# Reshaping a minibinder against a DinB-like protein

The target was a DinB-like domain-containing protein from Exiguobacterium.

Target sequence: MLRIRYELIRFRKDLARYTMSDLRYKHAPSIWSIGQMFDHLILVAEEYLEEADRCLRGEGELGGEKTSFGEKLFERGDFPAIKIELPPEMNQPPNNTDSKDRLRERMTILISKMDTLESRLNDADDNRKTLHGGFGWLNAREWFNLIEMHTRHHRRQQHDLETWLRQKDL

Starting binder sequence: MERVYRYNELSEDAGRLAEELARRLGVEVPEDLEITVTYDPDEDEEFRDLAVAAAMVYQGLFGEDR

Predicted complex (target, then binder):
């Protein structure tokens, strides 16, 4: 059983513990709400999954290399343990408007699509690649693995956001 | 740990990455861009520096508050 969608399934289950007020709460203007974190997870996973599907359909190019950052990321199998505070003018936040049920529905559709595409990876041509703006040329298997790495990376953010939720009730 | 990074003071390797990405993406990064980064002190410095450089150019790479 592939564990790639495991983190998304866990995040989907976590929705049950938040009220709608919890989802909307922003500790500060520059800090996402939990709802925004979920929107971001879904959008990024959808983007990466579409790129994997493009590779599986034979789109993109044969060959190509990762960037130096992409090579280190995949060698280590984990995103860096950092938090970055961007200037406000660079901040393009995810939506803070989806209901809990809508987020759950979006995640369920995403996970189902991942299951469908995952079955095609065994026959994929690993030399068929599409370009990631930061990591370079990636094949379908690498795009798929990137979903898991990116989703897992946000677990720390989730814990921080939950800590702030608990503090607002004190 | 916390550190302020400036675009025009990136290491050679991080600077090269940022310039490459900016060129590919058609993004102009302000020379005096500063970002504050909070990091695990056990994190590999080279990996951290590359990640910061990439984030200066492609903000969606890690999500908010990376």
């Amino acid at each position: 059983m592939l564990r790639i969608r495991y983190e998304l399934i866990r995040f989907r289950k976590d929705l049950a513990r938040y009220t709608m007020s919890d989802l909307r709460y922003k500790h500060a203007p520059s800090i996402w709400s939990i709802g925004q974190m979920f929107d971001h997870l879904i959008l990024v996973a959808e983007e990466y999954l579409e790129e994997a599907d493009r590779c599986l359909r034979g789109e993109g190019e044969l060959g190509g290399e990762k960037t130096s950052f992409g090579e280190k990321l995949f060698e280590r199998g984990d995103f860096p343990a950092i938090k970055i505070e961007l200037p406000p003018e660079m901040n393009q936040p995810p939506n803070n408007t989806d209901s809990k049920d809508r987020l759950r529905e979006r995640m369920t559709i995403l996970i189902s699509k991942m299951d469908t595409l995952e079955s095609r990876l065994n026959d994929a041509d690993d030399n068929r690649k599409t370009l990631h703006g930061g990591f370079g040329w990636l094949n379908a298997r690498e795009w798929f693995n990137l979903i898991e790495m990116h989703t897992r990376h946000h677990r720390r953010q989730q814990h921080d956001l939950e800590t702030w939720l608990r503090q607002k009730d004190l | 740990m916390e550190r302020v990074y400036r675009y025009n003071e990136l290491s050679e390797d991080a600077g090269r990455l940022a310039e490459e990405l900016a060129r590919r993406l058609g993004v102009e990064v302000p020379e005096d861009l500063e970002i504050t980064v909070t990091y695990d002190p056990d994190e590999d410095e080279e990996f951290r520096d590359l990640a910061v450089a990439a984030a200066m150019v492609y903000q969606g790479l890690f999500g908010e508050d990376r």

All structures here were computer models, and every effect on binding was predicted from them rather than measured.

## Step 1: E46L and R66A

Binder E46, in the second helix, lay against target K72 and formed a salt bridge with it, while the C-terminal R66 only grazed target K83. With both swapped, predicted affinity fell, and the starting design remained the current lead. L46 hardly reached K72, and A66 made only glancing contacts. The lost charge pair was a plausible cause, though the two swaps were not separated.

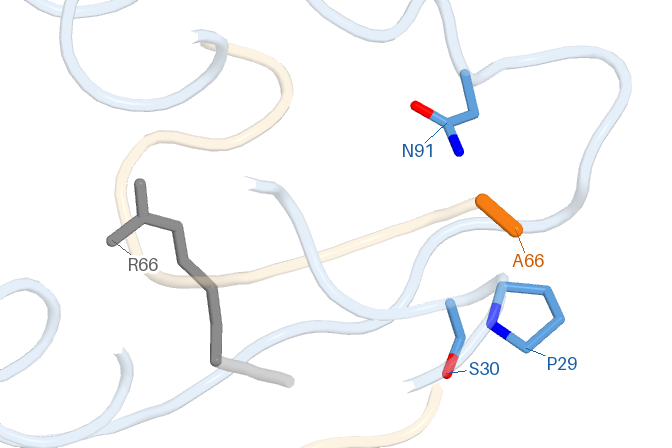
R66A near target P29, S30 and N91, with the old binder laid onto the new pose, the old side chain gray, the new one orange and target residues blue. Here and below, any dashes link polar atoms that lie close in one sampled model; the text goes by what most predictions agree on, which may be fewer bonds.

## Step 2: L17D, E43Y, A51P and E64R

In the binder's helices, L17 brushed target T67 to F69 and A51 sat against target F69 and P80. In its loops, E43 paired with target R76 and E64 leaned on target W32. The variant scored far below the current lead. It could not be placed reliably on the target, so its contacts were unknown. Proline inside a helix and aspartate in place of leucine may both have disturbed the fold.

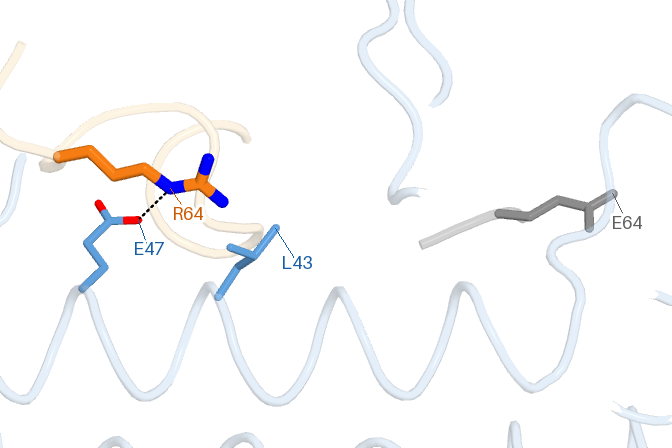
E64R with target L43 and E47, the old binder overlaid on the new pose.

## Step 3: L21Q and E46D

L21, in the binder's first helix, lightly touched target T67, G133 and G134, and E46 held its salt bridge to target K72. These swaps were predicted to diminish binding. The binder shifted, bringing Q21 against target M90 and leaving D46 almost out of reach of K72. Aspartate keeps the charge but is one carbon shorter, so length may have mattered, although Q21 could also have driven the shift.

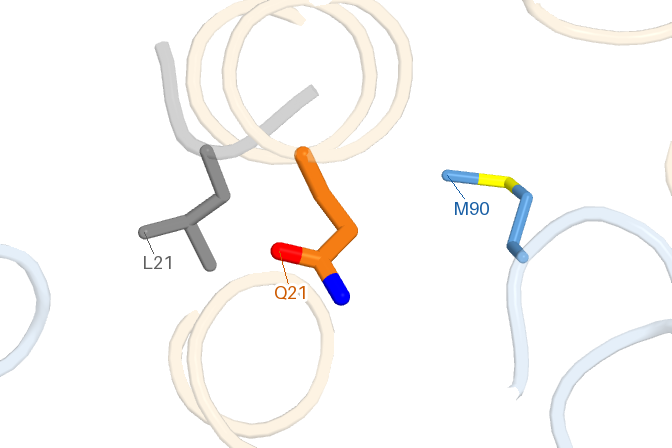
L21Q beside target M90, the old binder overlaid on the new pose.

## Step 4: E34L and F62L

Binder E34, on the second strand, had no lasting partner, whereas loop residue F62 nestled among target F69, F79, P80 and I84. The pair was predicted to be neutral and was not kept. L34 stayed off the interface, and L62 only skimmed target M90. Binder L17 gained a contact with target T67, but the contacts did not really explain why losing the ring cost so little.

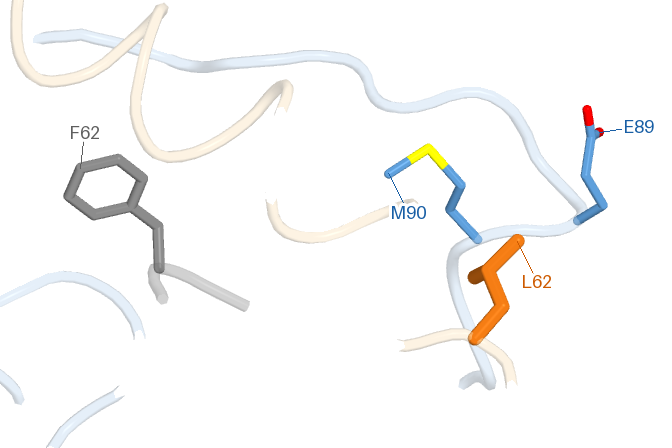
F62L with target E89 and M90, the old binder overlaid on the new pose.

## Step 5: F47L and Y58H

From the binder's second helix, F47 filled a pocket lined by target F69, K72, L73, R76, F79 and P80. Loop residue Y58 rested on target H132. Predicted affinity fell sharply. In a shifted pose, L47 retained only R76, and H58 moved to target H40, F79 and H150. Leucine probably could not replace the ring's broad, flat surface, though the histidine may have shared the blame.

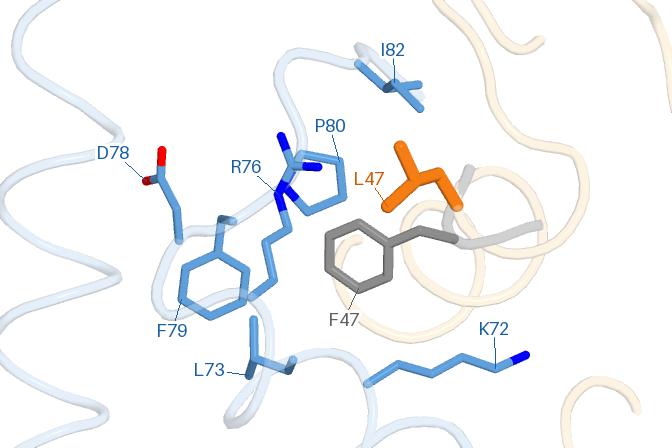
F47L among target K72, L73, R76, F79 and P80.

## Step 6: L21V, E43K, E46D and F47P

Binder L21 lay at the fringe of the interface near target G134, E43 and E46 paired with target R76 and K72, and F47 occupied the adjoining pocket. This combination was predicted to be strongly deleterious. The pose moved, V21 met target M90, and K43, D46 and P47 all lacked stable contacts. A lysine facing a basic patch and a proline replacing the pocket's ring were the likeliest problems.

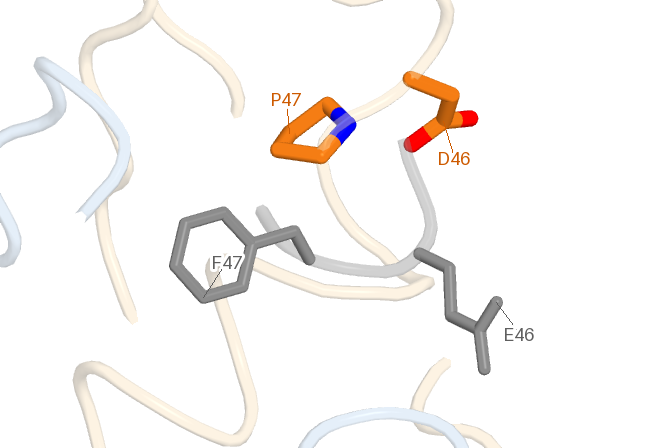
F47P and E46D, the old binder overlaid on the new pose, with no target residue close enough to draw.

## Step 7: F47Y and E64G

The ring of binder F47 sat in the pocket around target F69 and P80, and E64 lay against target W32. Predicted affinity rose, and this variant became the current lead. Y47 kept the ring's contacts and added a hydrogen bond to the backbone of target D78, while binder D44 gained a salt bridge to target K72. G64 largely let go of W32. A hydroxyl finding a partner without sacrificing packing seemed a good explanation, but the glycine may also have helped.

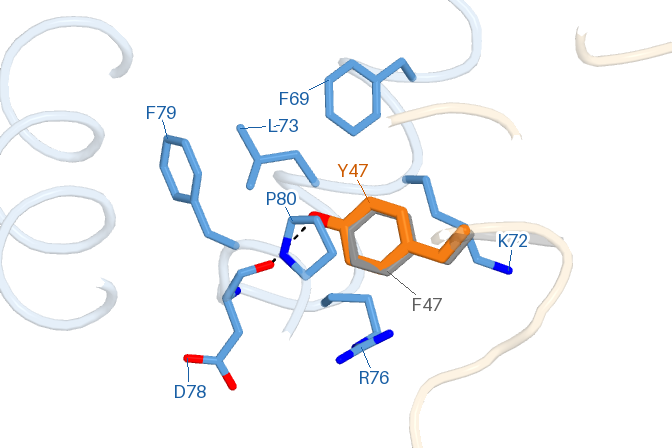
F47Y among target F69, K72, R76, D78 and P80.

## Step 8: V37D and G63A

V37, on the binder's second strand, lay across target I82 and I84, and loop residue G63 just reached target W32 and H40. The result scored far below the current lead. D37 kept I82 and hydrogen-bonded to the backbone of target K83 but lost I84, while A63 grazed target L86 and N91. Stripping water from a carboxylate beside isoleucines probably cost more than the hydrogen bond repaid, with the alanine's share unresolved.

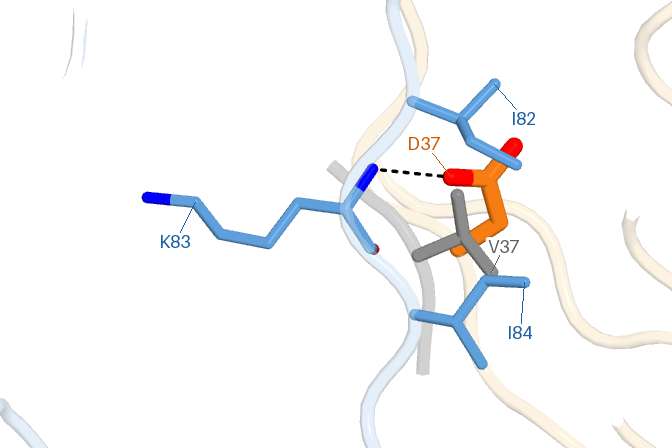
V37D beside target I82, K83 and I84.

## Step 9: R24H and Y47M

Binder R24, in the first helix, skirted target T67, L131 and G136, while Y47 filled its pocket and bonded to target D78. Together the swaps were predicted to diminish binding greatly. H24 made no persistent contact. M47 still reached most of the pocket but lost target F79 and the D78 bond, and binder D44 lost its salt bridge. This suggested that a flexible hydrophobic chain was a poor substitute for the ring, although H24 may have contributed.

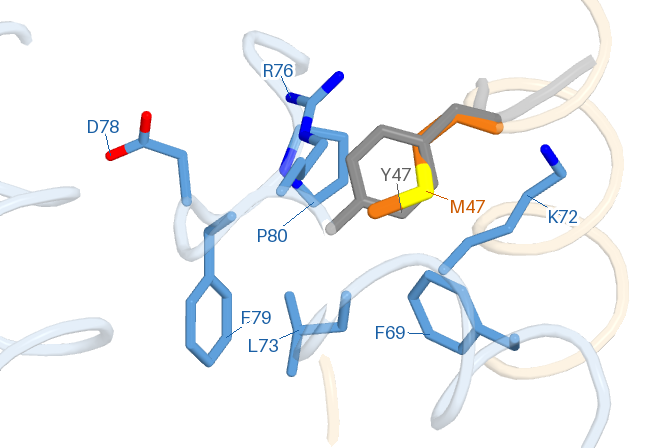
Y47M among target F69, R76, D78, F79 and P80.

## Step 10: V37E, E43K, Q59V and D65N

Binder V37 covered target I82 and I84, and E43 paired with target R76. In the C-terminal loop, Q59 rested on target L86 and M90, and D65 brushed target W32, K83 and I84. Predicted affinity fell steeply, and no dependable binding mode emerged. Without contacts to inspect, the charge introduced beside the isoleucines and the charge reversal near R76 were only suspects.

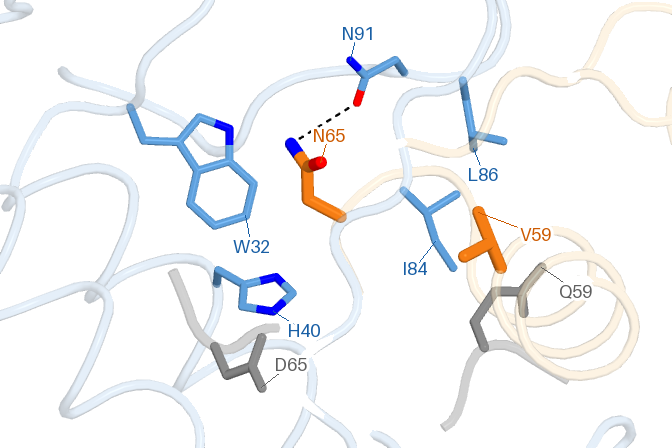
D65N and Q59V with target W32, H40, I84, L86 and N91, the old binder overlaid on the new pose.

## Step 11: R24I and R66A

Binder R24 was only loosely associated with target T67, L131 and G136, and in the current lead R66 lay on target I31. The swaps were predicted to be beneficial, and both were carried forward. I24 merely grazed L131 and A66 had no regular partner, so the contacts offered little explanation. R66A had also appeared in step 1, which suggested that its companion swap or the surrounding sequence decided the outcome.

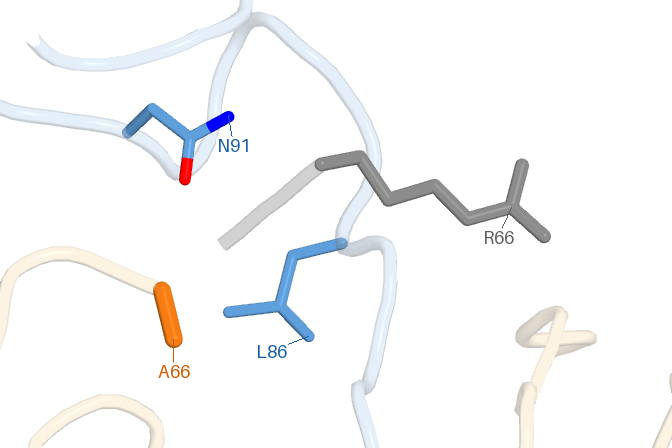
R66A with target L86 and N91, the old binder overlaid on the new pose.

## Step 12: L21V, I35L, Q59P and A66Q

Binder L21 by then contacted target G134, strand residue I35 touched target I84, Q59 lay on target L86 and M90, and A66 was free. This variant scored above the current lead and replaced it. V21 and P59 kept their predecessors' partners, L35 added target P87, and Q66 reached target I31. Binder E20 and I24 also settled against target T67 and G133. The gain may have come from several small improvements in fit, perhaps with proline stiffening the loop.

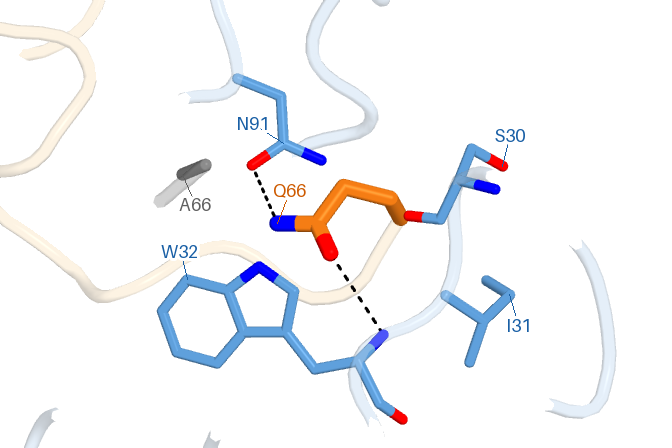
A66Q with target S30, I31, W32 and N91, the old binder overlaid on the new pose.

## Step 13: D40P and G63R

Just past the binder's second strand, D40 made a main-chain hydrogen bond with target A81. Binder G63 faintly contacted target W32, H40, H154 and Q157. Predicted affinity was essentially unchanged, so the current lead stayed. P40 touched A81 without the hydrogen bond, as might be expected of a residue lacking an amide hydrogen. R63 lay on W32 and bonded to the backbone of target Q92, but binder F62 lost its backbone bonds to target H153 and H154. Gains and losses apparently cancelled.

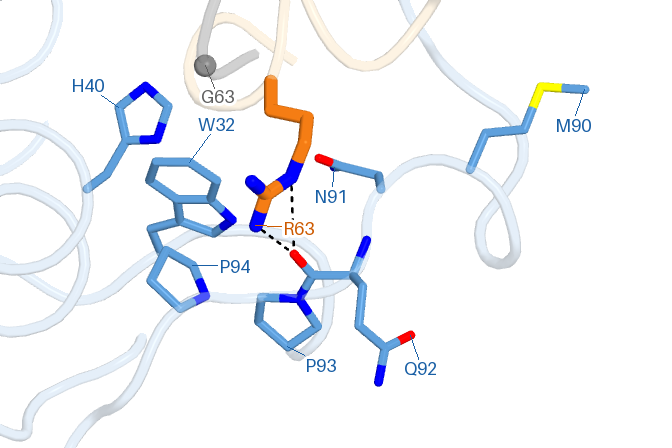
G63R near target W32, H40, N91 and Q92.

## Step 14: T36V and G63R

Binder strand residue T36 leaned on target E85 and paired with its backbone, while G63 sat loosely near target W32. The variant scored about level with the current lead and was set aside. V36 preserved the backbone pairing, which evidently did not need threonine. R63 again engaged target W32 and Q92, and binder F62 again lost its bonds to the histidines, suggesting the same even trade.

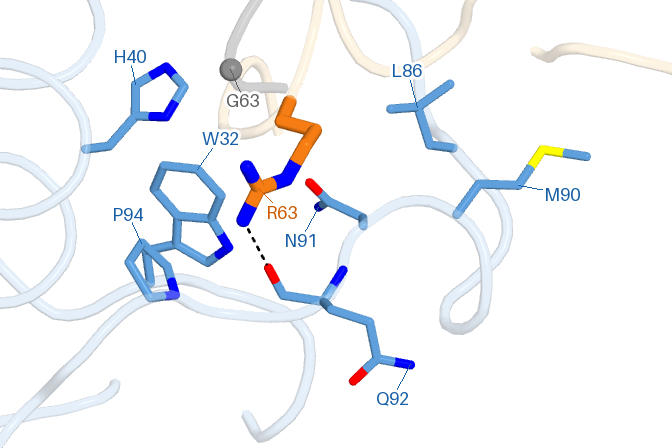
G63R near target W32, L86, M90 and Q92.

## Step 15: V21Y and M56Y

Binder V21 sat against target G134, and M56, in the second helix, scarcely reached target M90. The two tyrosines were predicted to be highly deleterious. Y21 contacted target G133 and G134 and hydrogen-bonded to the latter's backbone, while Y56 stayed peripheral. However, binder L17, E20 and I24 lost contacts with target F69, T67 and L131, respectively. The added bulk may have levered the first helix out of position.

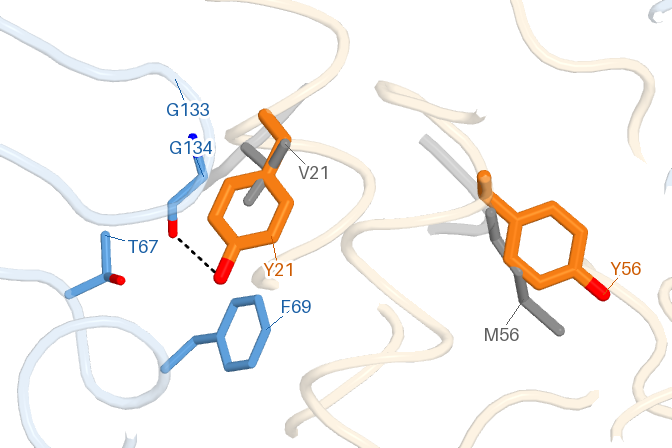
V21Y and M56Y with target T67, F69, G133 and G134.

## Step 16: E43L and Q66S

Binder E43 formed a salt bridge with target R76, touched target P80 and bonded to the backbone of target A81. Q66 rested on target I31. The change was predicted to be neutral and was not adopted. L43 kept only P80, and S66 hydrogen-bonded to the backbone of target S30. Unless serine compensated, the salt bridge was dispensable, so the earlier losses involving binder position 43 could not simply be blamed on breaking it.

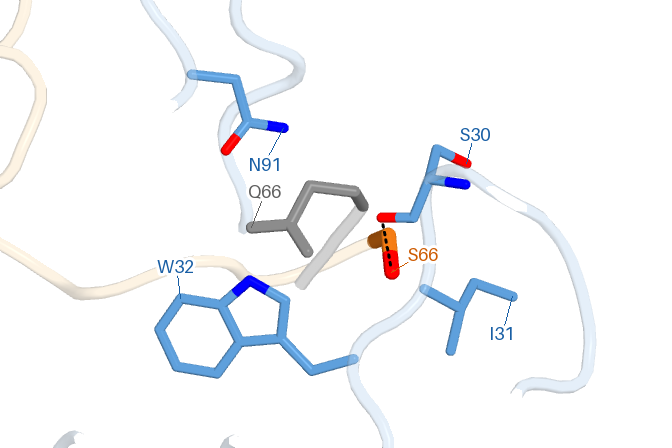
Q66S near target S30, I31, W32 and N91.

## Step 17: P59R and D65Q

In the binder's C-terminal loop, P59 lay against target L86 and M90, and D65 against target K83. These swaps lowered predicted affinity. R59 held M90 but lost L86, Q65 moved to target S30 and bonded to its backbone, and binder F62 lost its bond to target H154. A flexible, charged arginine may have suited this nonpolar patch less well than proline, and removing an acid beside K83 may have added to the cost.

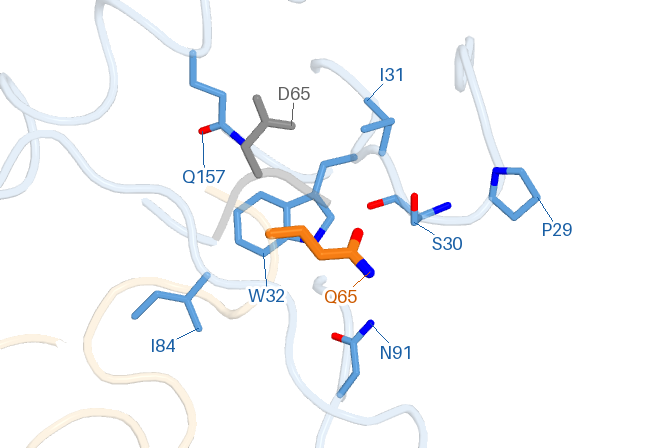
D65Q near target P29, S30, I31 and W32.

## Step 18: E43M and Y47D

Binder E43 engaged target R76, P80 and A81, next to the pocket occupied by Y47. The variant scored far below the current lead. M43 only brushed target A81 and I82. D47 formed salt bridges with target K72 and R76 but gave up the pocket packing and the bond to target D78. Since leucine had been tolerated at binder position 43, losing the ring was the likelier cause: matching the charges at the rim apparently could not replace filling the pocket.

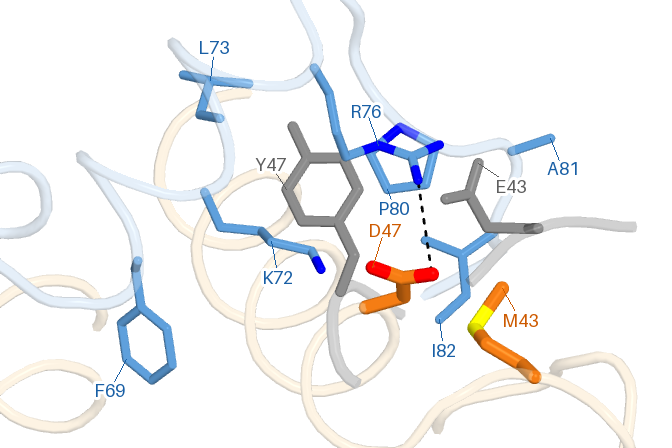
Y47D and E43M with target F69, K72, R76, P80 and A81.

## Step 19: L33F and V37S

Binder loop residue L33 touched target M90, and V37 spanned target I82 and I84. The pair was predicted to diminish binding. F33 added target P87, though binder L35 lost that contact. S37 exchanged both isoleucines for a hydrogen bond to the backbone of target K83. As with aspartate, a polar group here probably did not repay the lost hydrophobic contact, although the effect of F33 was not isolated.

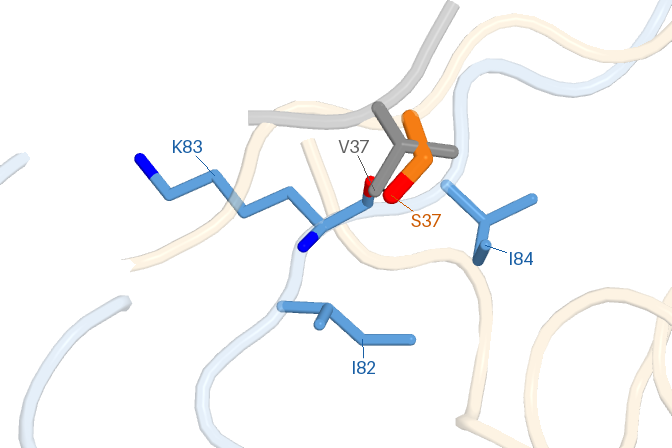
V37S beside target I82, K83 and I84.

## The resulting design and what the target wants

The best design came from step 12 and scored far above the start. It carried L21V, R24I, I35L, F47Y, Q59P, E64G and R66Q, the last by way of alanine.

Final binder sequence: MERVYRYNELSEDAGRLAEEVARILGVEVPEDLELTVTYDPDEDEEYRDLAVAAAMVYPGLFGGDQ

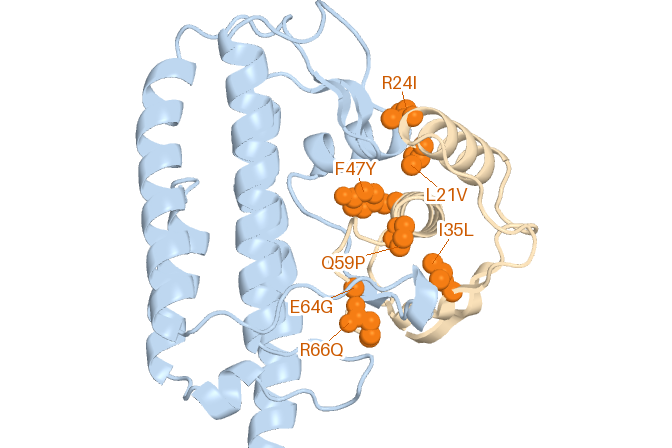
The whole final complex, with the target pale blue, the binder pale orange and side chains that differ from the start as orange spheres.

The predictions most consistently favored an aromatic ring at binder position 47, in the pocket around target F69, F79 and P80, with tyrosine also bonding to the backbone of target D78. Every variant with leucine, methionine, proline or aspartate there fared far worse, though each carried other swaps. The favored designs also paired the backbone of binder residues 36, 38 and 40 with target E85, K83 and A81, and kept a nonpolar valine at 37 against target I82 and I84.

Around that core, they had glutamate at binder position 46 near target K72, compact hydrophobic residues at 21 and 24 against target L131 to G134, leucine at 35 reaching target P87, and proline at 59 on target L86 and M90. Binder positions 36, 40, 43, 62, 63 and 66 each accepted some substitution without a net predicted loss.

The predictions argued against polar or acidic residues at binder position 37, added bulk at 21 and 56 together, and proline within the second helix. New hydrogen bonds and salt bridges were generally not favored when they came at the expense of hydrophobic packing.